Researcher: The target is a DUF721 domain-containing protein from a Planctomycetota bacterium: MDSSRHGNPVLVREYISRLLHQRGWTRTSEYRAVFSAWERTIPESIAKRSKPVSFRSGRLIVVVSSAPLLDELRCFRSSEFLNLLNSDLGSHPESRNVVVQKLVFKSA

The starting nanobody, numbered sequentially along its chain, is: QVQLVESVGGLVQPGDSLRLSCAASGPDYILEHLAWFRQVPGKEREFVSHINPYGKGYYADSVEGRFTISRDSAKRTVYLQMNTLAPEDTAAYYCAAKYKSENSNNDDNYQVSWGQGTLVTVSS

A model of the two together, with the target as the first chain:
């Protein structure tokens, strides 16, 4: 039994604040977590020539500055790197619920 | 899944040529893309060459003009002709194949198989 059904502005304010924070935090946290996982897991020579630019709806878009590298990543390394990313995300408590569903490589 | 086996590599002198082959066994899927990569111990795996389903070859800058990739679809085999070899070409060479593992028009069921590697040593 609550102490105030309709007159407790603290509970309402807290509820609204929690919704806004969760929505904003979750989206920002996912971007940061995924981009950080890219930096931690992808080989340095590839990371130097690529840049994650978007994470939305489970899709990570990475721009690549070299045509031969773009071909390599699209044709042979996408599944390997997807697994590396998701393994790294799962190993950190703050990103355990973040999953990259697809890697999309584009030319710069 | 598709298994890939590289030919025996070798020890060669600078300036020599060597031809590697890589044959597929196991399930009779059509190999769409074939490639060669290489790795020096302690370094990252490096792209060398790729041949697409239409027979067009692509090359890393470091090997273009010296290496030629080719394929024989009937034998399910990819080749790498390596000319004008230099000590920096010393590495374990791996072939790779990308293929669709199920006969379904609606499924994107691509797989990539890798060979176990073969050592090429170019003495200095």
């Amino acid at each position: 039994m609550d102490s105030s059904r309709h007159g407790n502005p603290v509970l309402v304010r807290e509820y609204i604040s929690r919704l806004l924070h969760q929505r904003g935090w979750t989206r920002t946290s996912e971007y940061r977590a995924v981009f950080s996982a890219w930096e931690r897991t992808i080989p340095e020579s590839i990371a130097k020539r690529s840049k994650p630019v978007s994470f939305r709806s489970g899709r990570l878009i990475v721009v690549v500055s070299s045509a031969p590298l773009l071909d390599e990543l699209r044709c042979f390394r996408s599944s390997e790197f997807l697994n590396l990313l998701n393994s790294d995300l799962g190993s950190h408590p703050e990103s355990r619920n973040v999953v990259v569903q697809k890697l999309v490589f584009k030319s710069a | 899944q598709v298994q890939l086996v590289e030919s025996v590599g070798g020890l060669v002198q600078p300036g020599d040529s060597l031809r590697l082959s890589c044959a597929a066994s196991g399930p009779d899927y059509i190999l769409e893309h074939l490639a060669w990569f290489r790795q020096v111990p302690g370094k990252e795996r490096e792209f060398v060459s790729h041949i697409n389903p239409y027979g067009k070859g692509y090359y890393a800058d470091s090997v273009e003009g010296r290496f030629t990739i080719s394929r024989d679809s009937a034998k399910r085999t990819v080749y790498l002709q390596m000319n004008t070899l230099a000590p920096e070409d010393t590495a374990a060479y791996y072939c790779a194949a990308k293929y669709k593992s199920e006969n379904s028009n609606n499924d994107d069921n691509y797989q990539v198989s890798w060979g176990q590697g073969t050592l090429v040593t170019v003495s200095s």

Modeller: All structures and binding outcomes here are computational estimates, and none has been measured.

Researcher: How does predicted affinity change with H50N, in the binder's CDR2?

Modeller: Predicted affinity falls. H50 hydrogen-bonds to target D71 and rests against target F76, while the mutant has no reliable pose. The shorter asparagine may be unable to serve both partners.

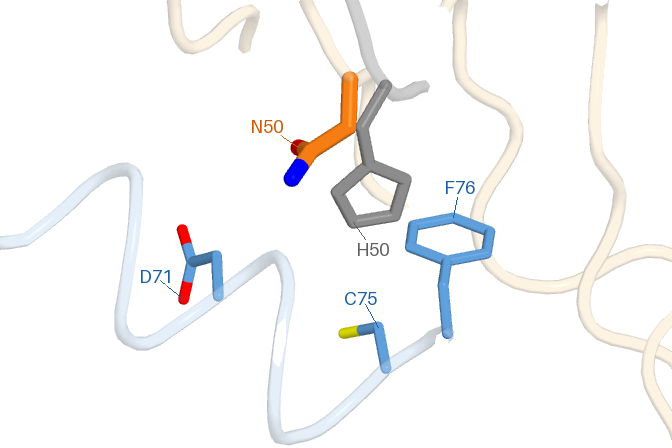
H50N beside target D71, C75 and F76, with the old side chain gray, the new one orange and target residues blue. Only one of the repeated predictions is pictured each time, with dashes for its possible hydrogen bonds; the description keeps to bonds found in a majority of the models.

Researcher: How do A35F in CDR1 and H50R together affect recognition of the target?

Modeller: Predicted recognition suffers badly. Both original residues touch target F76, and the mutant cannot be placed with confidence. Larger side chains may crowd that ring, though neither mutation can be blamed separately.

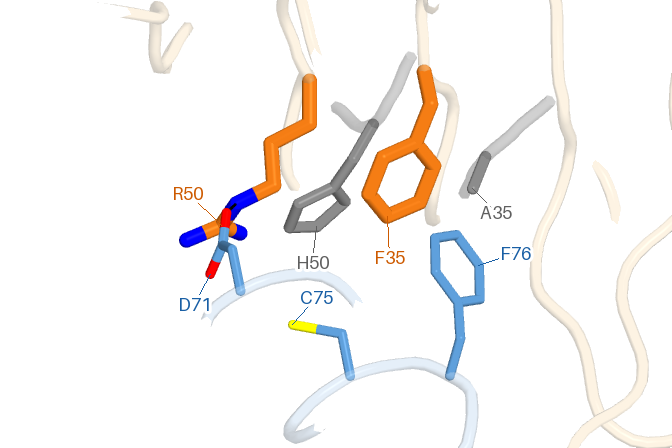
A35F and H50R with target D71, C75 and F76.

Researcher: Would you expect A35F alone to destabilise the complex?

Modeller: Yes, the complex is likely much less stable. No convincing pose emerges even with H50 intact. Alanine's methyl already reaches target F76, which suggests there is no room for an added ring.

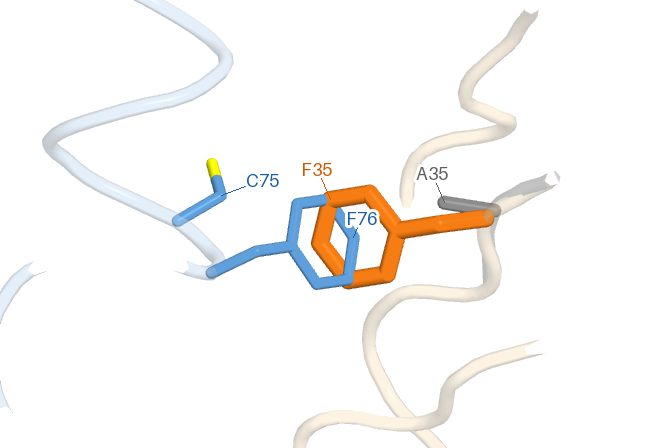
A35F laid onto the earlier pose, with target C75 and F76.

Researcher: Does the CDR1 mutant H33L bind less well than the best design so far?

Modeller: Yes, far less well, by prediction. H33 lies against target F76, whereas leucine leaves the binding mode unresolved. Its branched, nonpolar side chain may fit poorly where the flat, polar histidine sits.

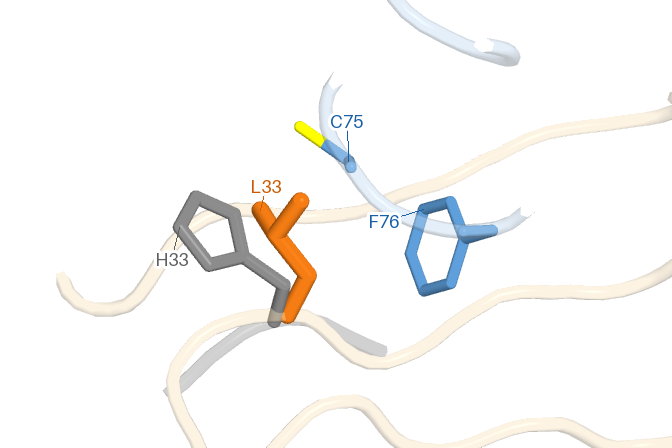
H33L laid onto the earlier pose, with target C75 and F76.

Researcher: Does V112T, in CDR3, make this a weaker binder?

Modeller: Yes, it is predicted to be weaker. Valine sits against target F76, but threonine only grazes it. Their shapes are similar, so trading a methyl for a hydroxyl probably costs hydrophobic contact.

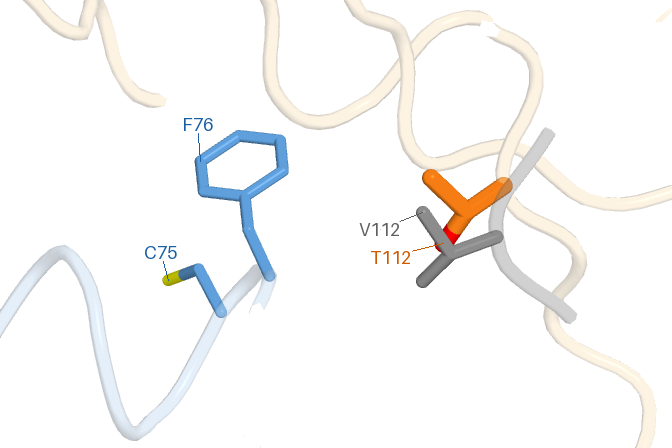
V112T with target C75 and F76.

Researcher: Evaluate the effect on affinity of H33T with K98L, in CDR3.

Modeller: Computed affinity decreases sharply. Originally H33 meets target F76 and K98 meets target C75. The double mutant has no dependable pose, so the contacts cannot tell us which mutation matters more.

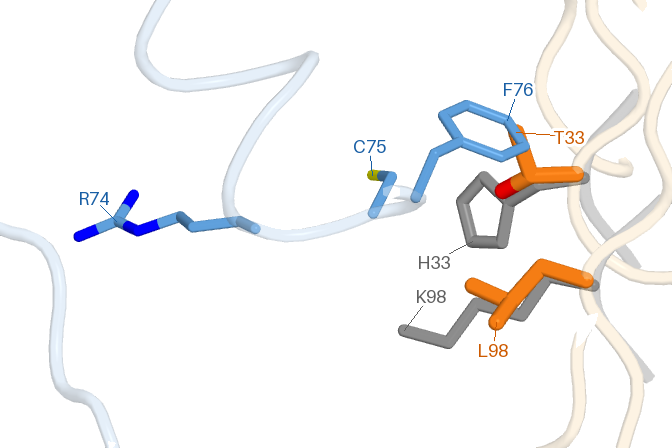
H33T and K98L laid onto the earlier pose, with target R74, C75 and F76.

Researcher: What happens to predicted affinity with L34Y, in CDR1?

Modeller: Predicted affinity holds about steady. Either residue only brushes target F76. Binder K98 gains a hydrogen bond to the backbone of target C75, without evident benefit, and L34 stays.

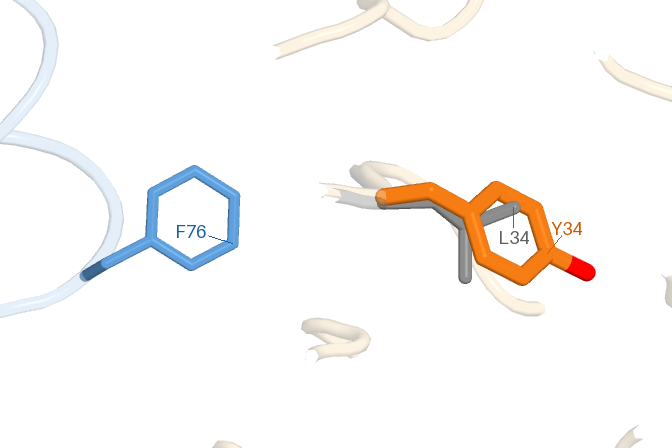
L34Y with target F76.

Researcher: What does V112A do to recognition?

Modeller: Modelled recognition suffers greatly, and no trustworthy pose remains. Alanine lacks valine's branches and probably cannot reach as far over target F76.

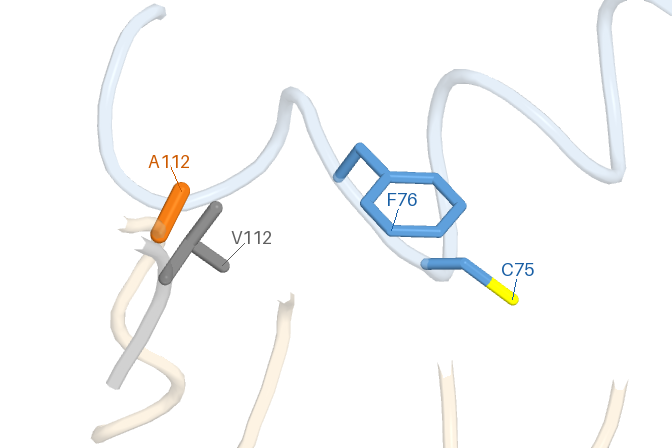
V112A laid onto the earlier pose, with target C75 and F76.

Researcher: Would L34R with A35Y destabilise the complex?

Modeller: Yes, severe destabilisation is expected. L34 is peripheral to target F76 and A35 directly against it, while the mutant's placement is uncertain. Tyrosine could crowd that ring as suspected for A35F, although arginine may contribute.

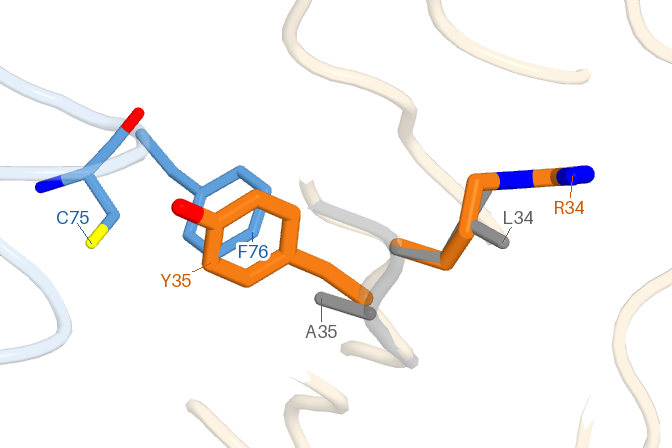
L34R and A35Y laid onto the earlier pose, with target C75 and F76.

Researcher: Does A35W bind less well than the best design so far?

Modeller: Yes, predicted binding is far poorer, with no credible pose. Tryptophan puts the largest side chain where a methyl meets target F76, again suggesting too little space.

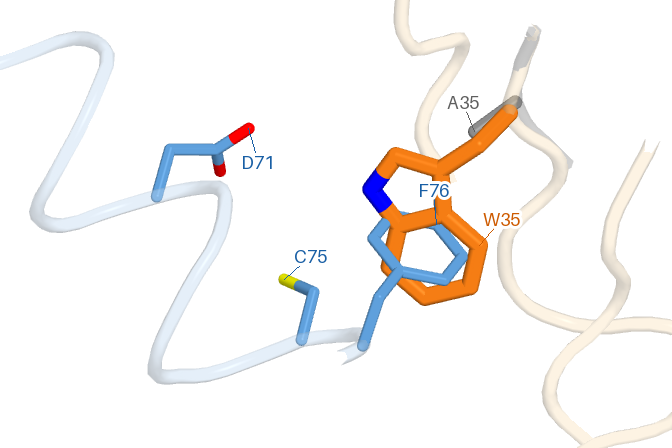
A35W laid onto the earlier pose, with target D71, C75 and F76.

Researcher: Is the binder weaker with A35G plus D108Q, in CDR3?

Modeller: It is predicted to be stronger, in fact, and becomes the best design so far. Glycine has only slight contact with target F76 and may give the ring more room than alanine does. Position 108 loses a negative charge but has no lasting target contact before or after. Both mutations carry forward, and their effects cannot be separated.

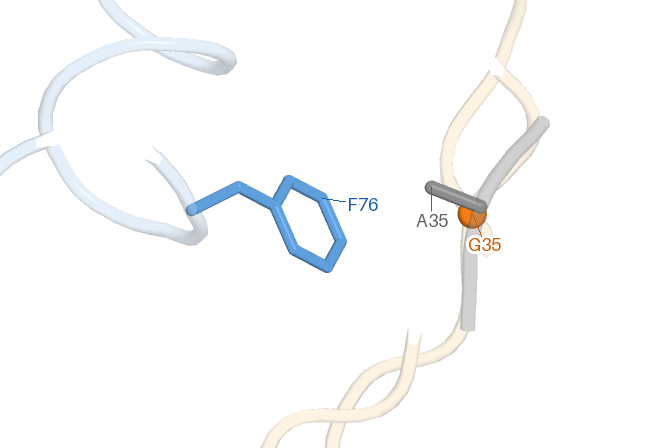
A35G with target F76.

Researcher: Evaluate the effect of Y58T, in CDR2, on affinity.

Modeller: Computed affinity increases, so Y58T is kept. Tyrosine leans on target D71, whereas threonine hydrogen-bonds to it. A hydroxyl suits that carboxylate, but the gain could also come from a more compact side chain.

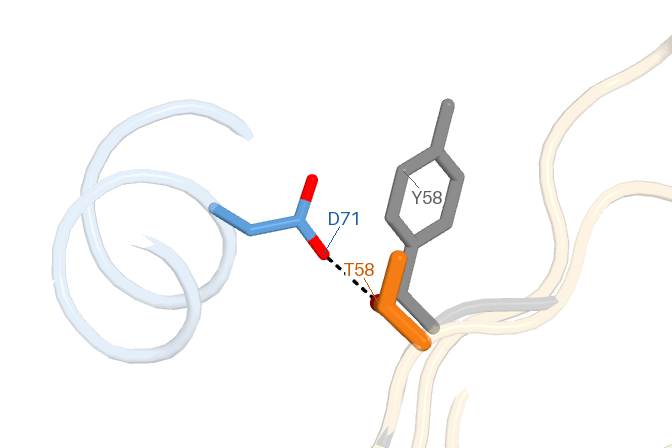
Y58T with target D71.

Researcher: Describe the change in predicted affinity from T58F with neighbouring Y59E.

Modeller: Predicted affinity falls. The hydrogen bond to target D71 and a faint contact with target P68 disappear, and neither new residue engages the target consistently. Binder H50 also loses contact with target C75. Either the returning aromatic bulk or the added charge could be responsible.

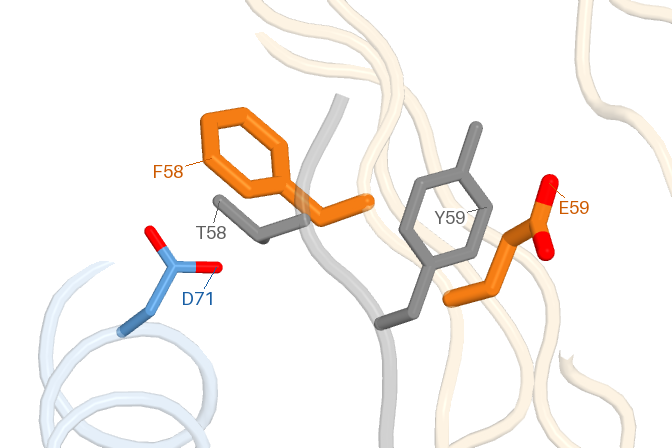
T58F and Y59E with target D71.

Researcher: How does V112F affect recognition?

Modeller: Predicted recognition suffers. Phenylalanine still meets target F76 and also reaches target S79, but binder W114 loses its contact with F76. Binder T58 now touches target D71 without hydrogen-bonding. The larger ring seems to disturb the surrounding fit.

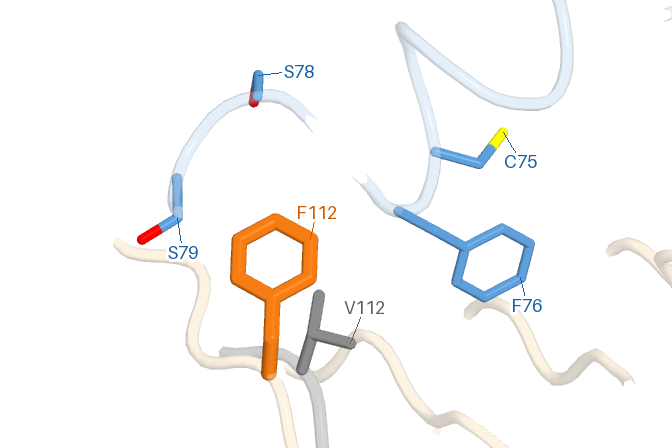
V112F with target C75, F76, S78 and S79.

Researcher: Would you expect T58I to destabilise the complex?

Modeller: No, stability likely stays about the same. Isoleucine rests against target D71 without the hydrogen bond, and binder H33 loses contact with target C75. This suggests that compact, branched shape matters more at 58 than the hydroxyl. T58 is retained.

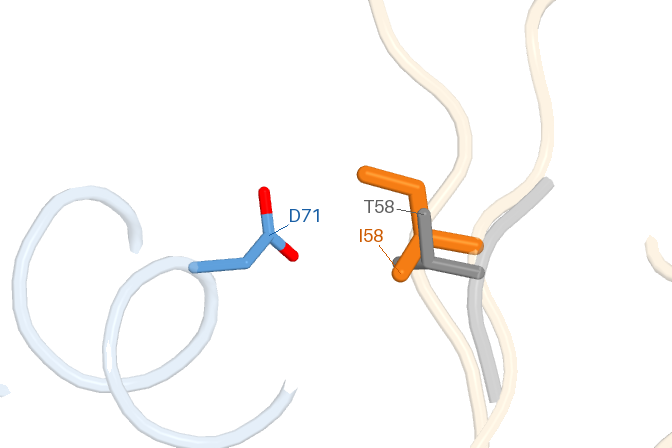
T58I with target D71.

Researcher: Does H50F with A97P, in CDR3, bind less well than the best design so far?

Modeller: Yes, far less well in the predictions, and its pose is unresolved. H50 touches target D71, C75 and F76, and phenylalanine cannot supply its hydrogen bond to D71. A97 hardly meets the target, but proline could distort the backbone, so either mutation may be at fault.

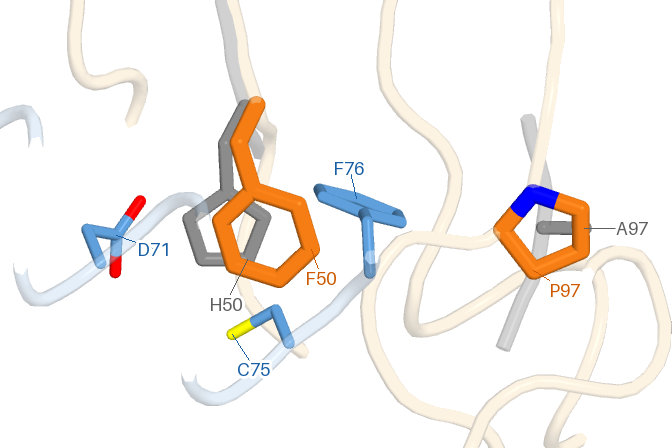
H50F and A97P laid onto the earlier pose, with target D71, C75 and F76.

Researcher: Does K98Y make the binder weaker?

Modeller: Yes, it is predicted to be much weaker. In the best design so far, K98 lies along target C75 and hydrogen-bonds to the backbone of target R74. Tyrosine gives no reliable pose, perhaps because a rigid ring cannot follow lysine's flexible path.

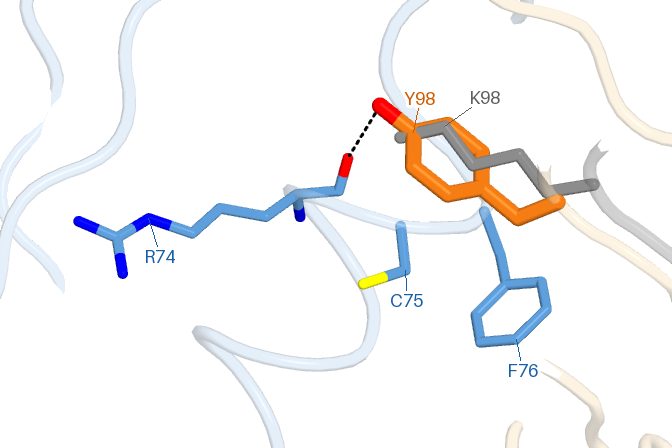
K98Y with target R74, C75 and F76.

Researcher: What is the effect of H33S on affinity?

Modeller: Modelled affinity increases, and H33S is kept. Histidine touches target C75 and F76, serine only F76. Binder T58 trades its hydrogen bond to target D71 for simple packing, K98 loses its bond to target R74, and W114 loses contact with target F76. These contacts do not explain the gain, though a small polar residue may relieve crowding.

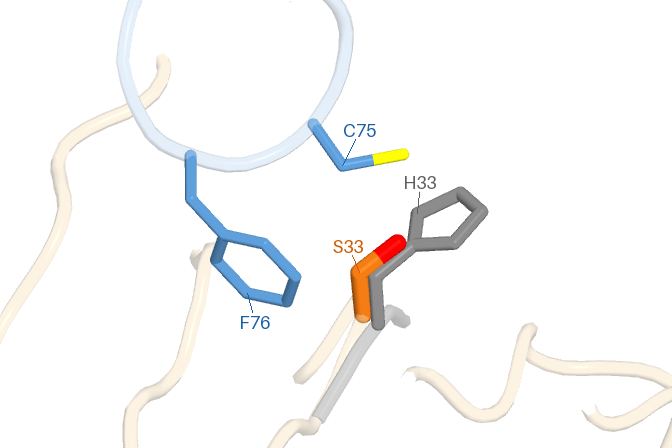
H33S with target C75 and F76.

Researcher: How does predicted affinity respond to G57P, in CDR2?

Modeller: Predicted affinity is essentially unchanged. Neither residue makes sustained contact with the target, and the loop apparently tolerates proline's rigidity. G57 stays.

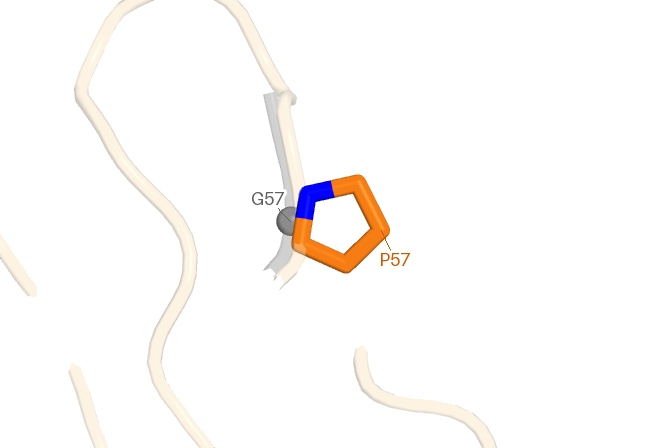
G57P, with no target residue close enough to be drawn.

Researcher: Which design is best overall?

Modeller: The one carrying H33S, A35G, Y58T and D108Q. It is predicted to bind far better than the start, with moderate confidence in its interface: QVQLVESVGGLVQPGDSLRLSCAASGPDYILESLGWFRQVPGKEREFVSHINPYGKGTYADSVEGRFTISRDSAKRTVYLQMNTLAPEDTAAYYCAAKYKSENSNNDQNYQVSWGQGTLVTVSS

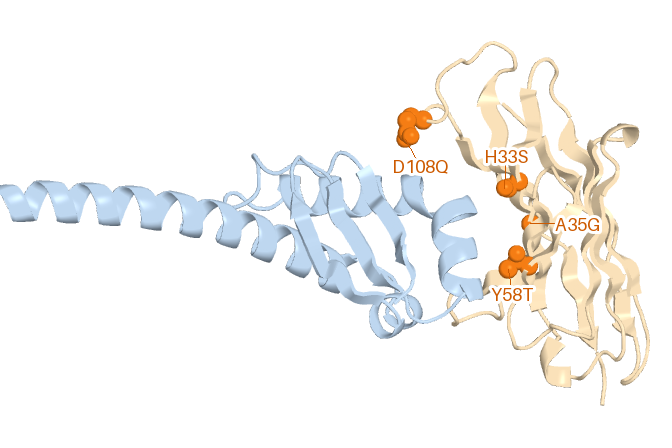
The whole final complex, with the target pale blue, the binder pale orange and side chains that differ from the start as orange spheres.

Researcher: What does this target want from a binder?

Modeller: The predictions favor a close but uncrowded fit around F76, on a target helix. Binder S33, F37, H50, A96 and V112 surround it. Valine does best at 112, where smaller, larger and more polar replacements all lose. Serine is favored at 33 and leucine strongly disfavored. Position 35 should stay tiny, since every mutant with an aromatic there fares much worse.

Nearby, the predictions favor histidine at 50, which both packs and hydrogen-bonds with target D71, flexible lysine at 98 against target C75, and compact threonine or isoleucine at 58 beside target D71.

The framework contributes too, although these positions are not varied. Binder F37 meets target E72 and R77, F47 meets target P68 and E72, and binder E44 touches target P43 and hydrogen-bonds to target S45 and the backbone of target E44. Single mutations at 34 and 57, which have little or no contact, offer no predicted gain. Above all, the predictions argue against adding bulk around target C75 and F76.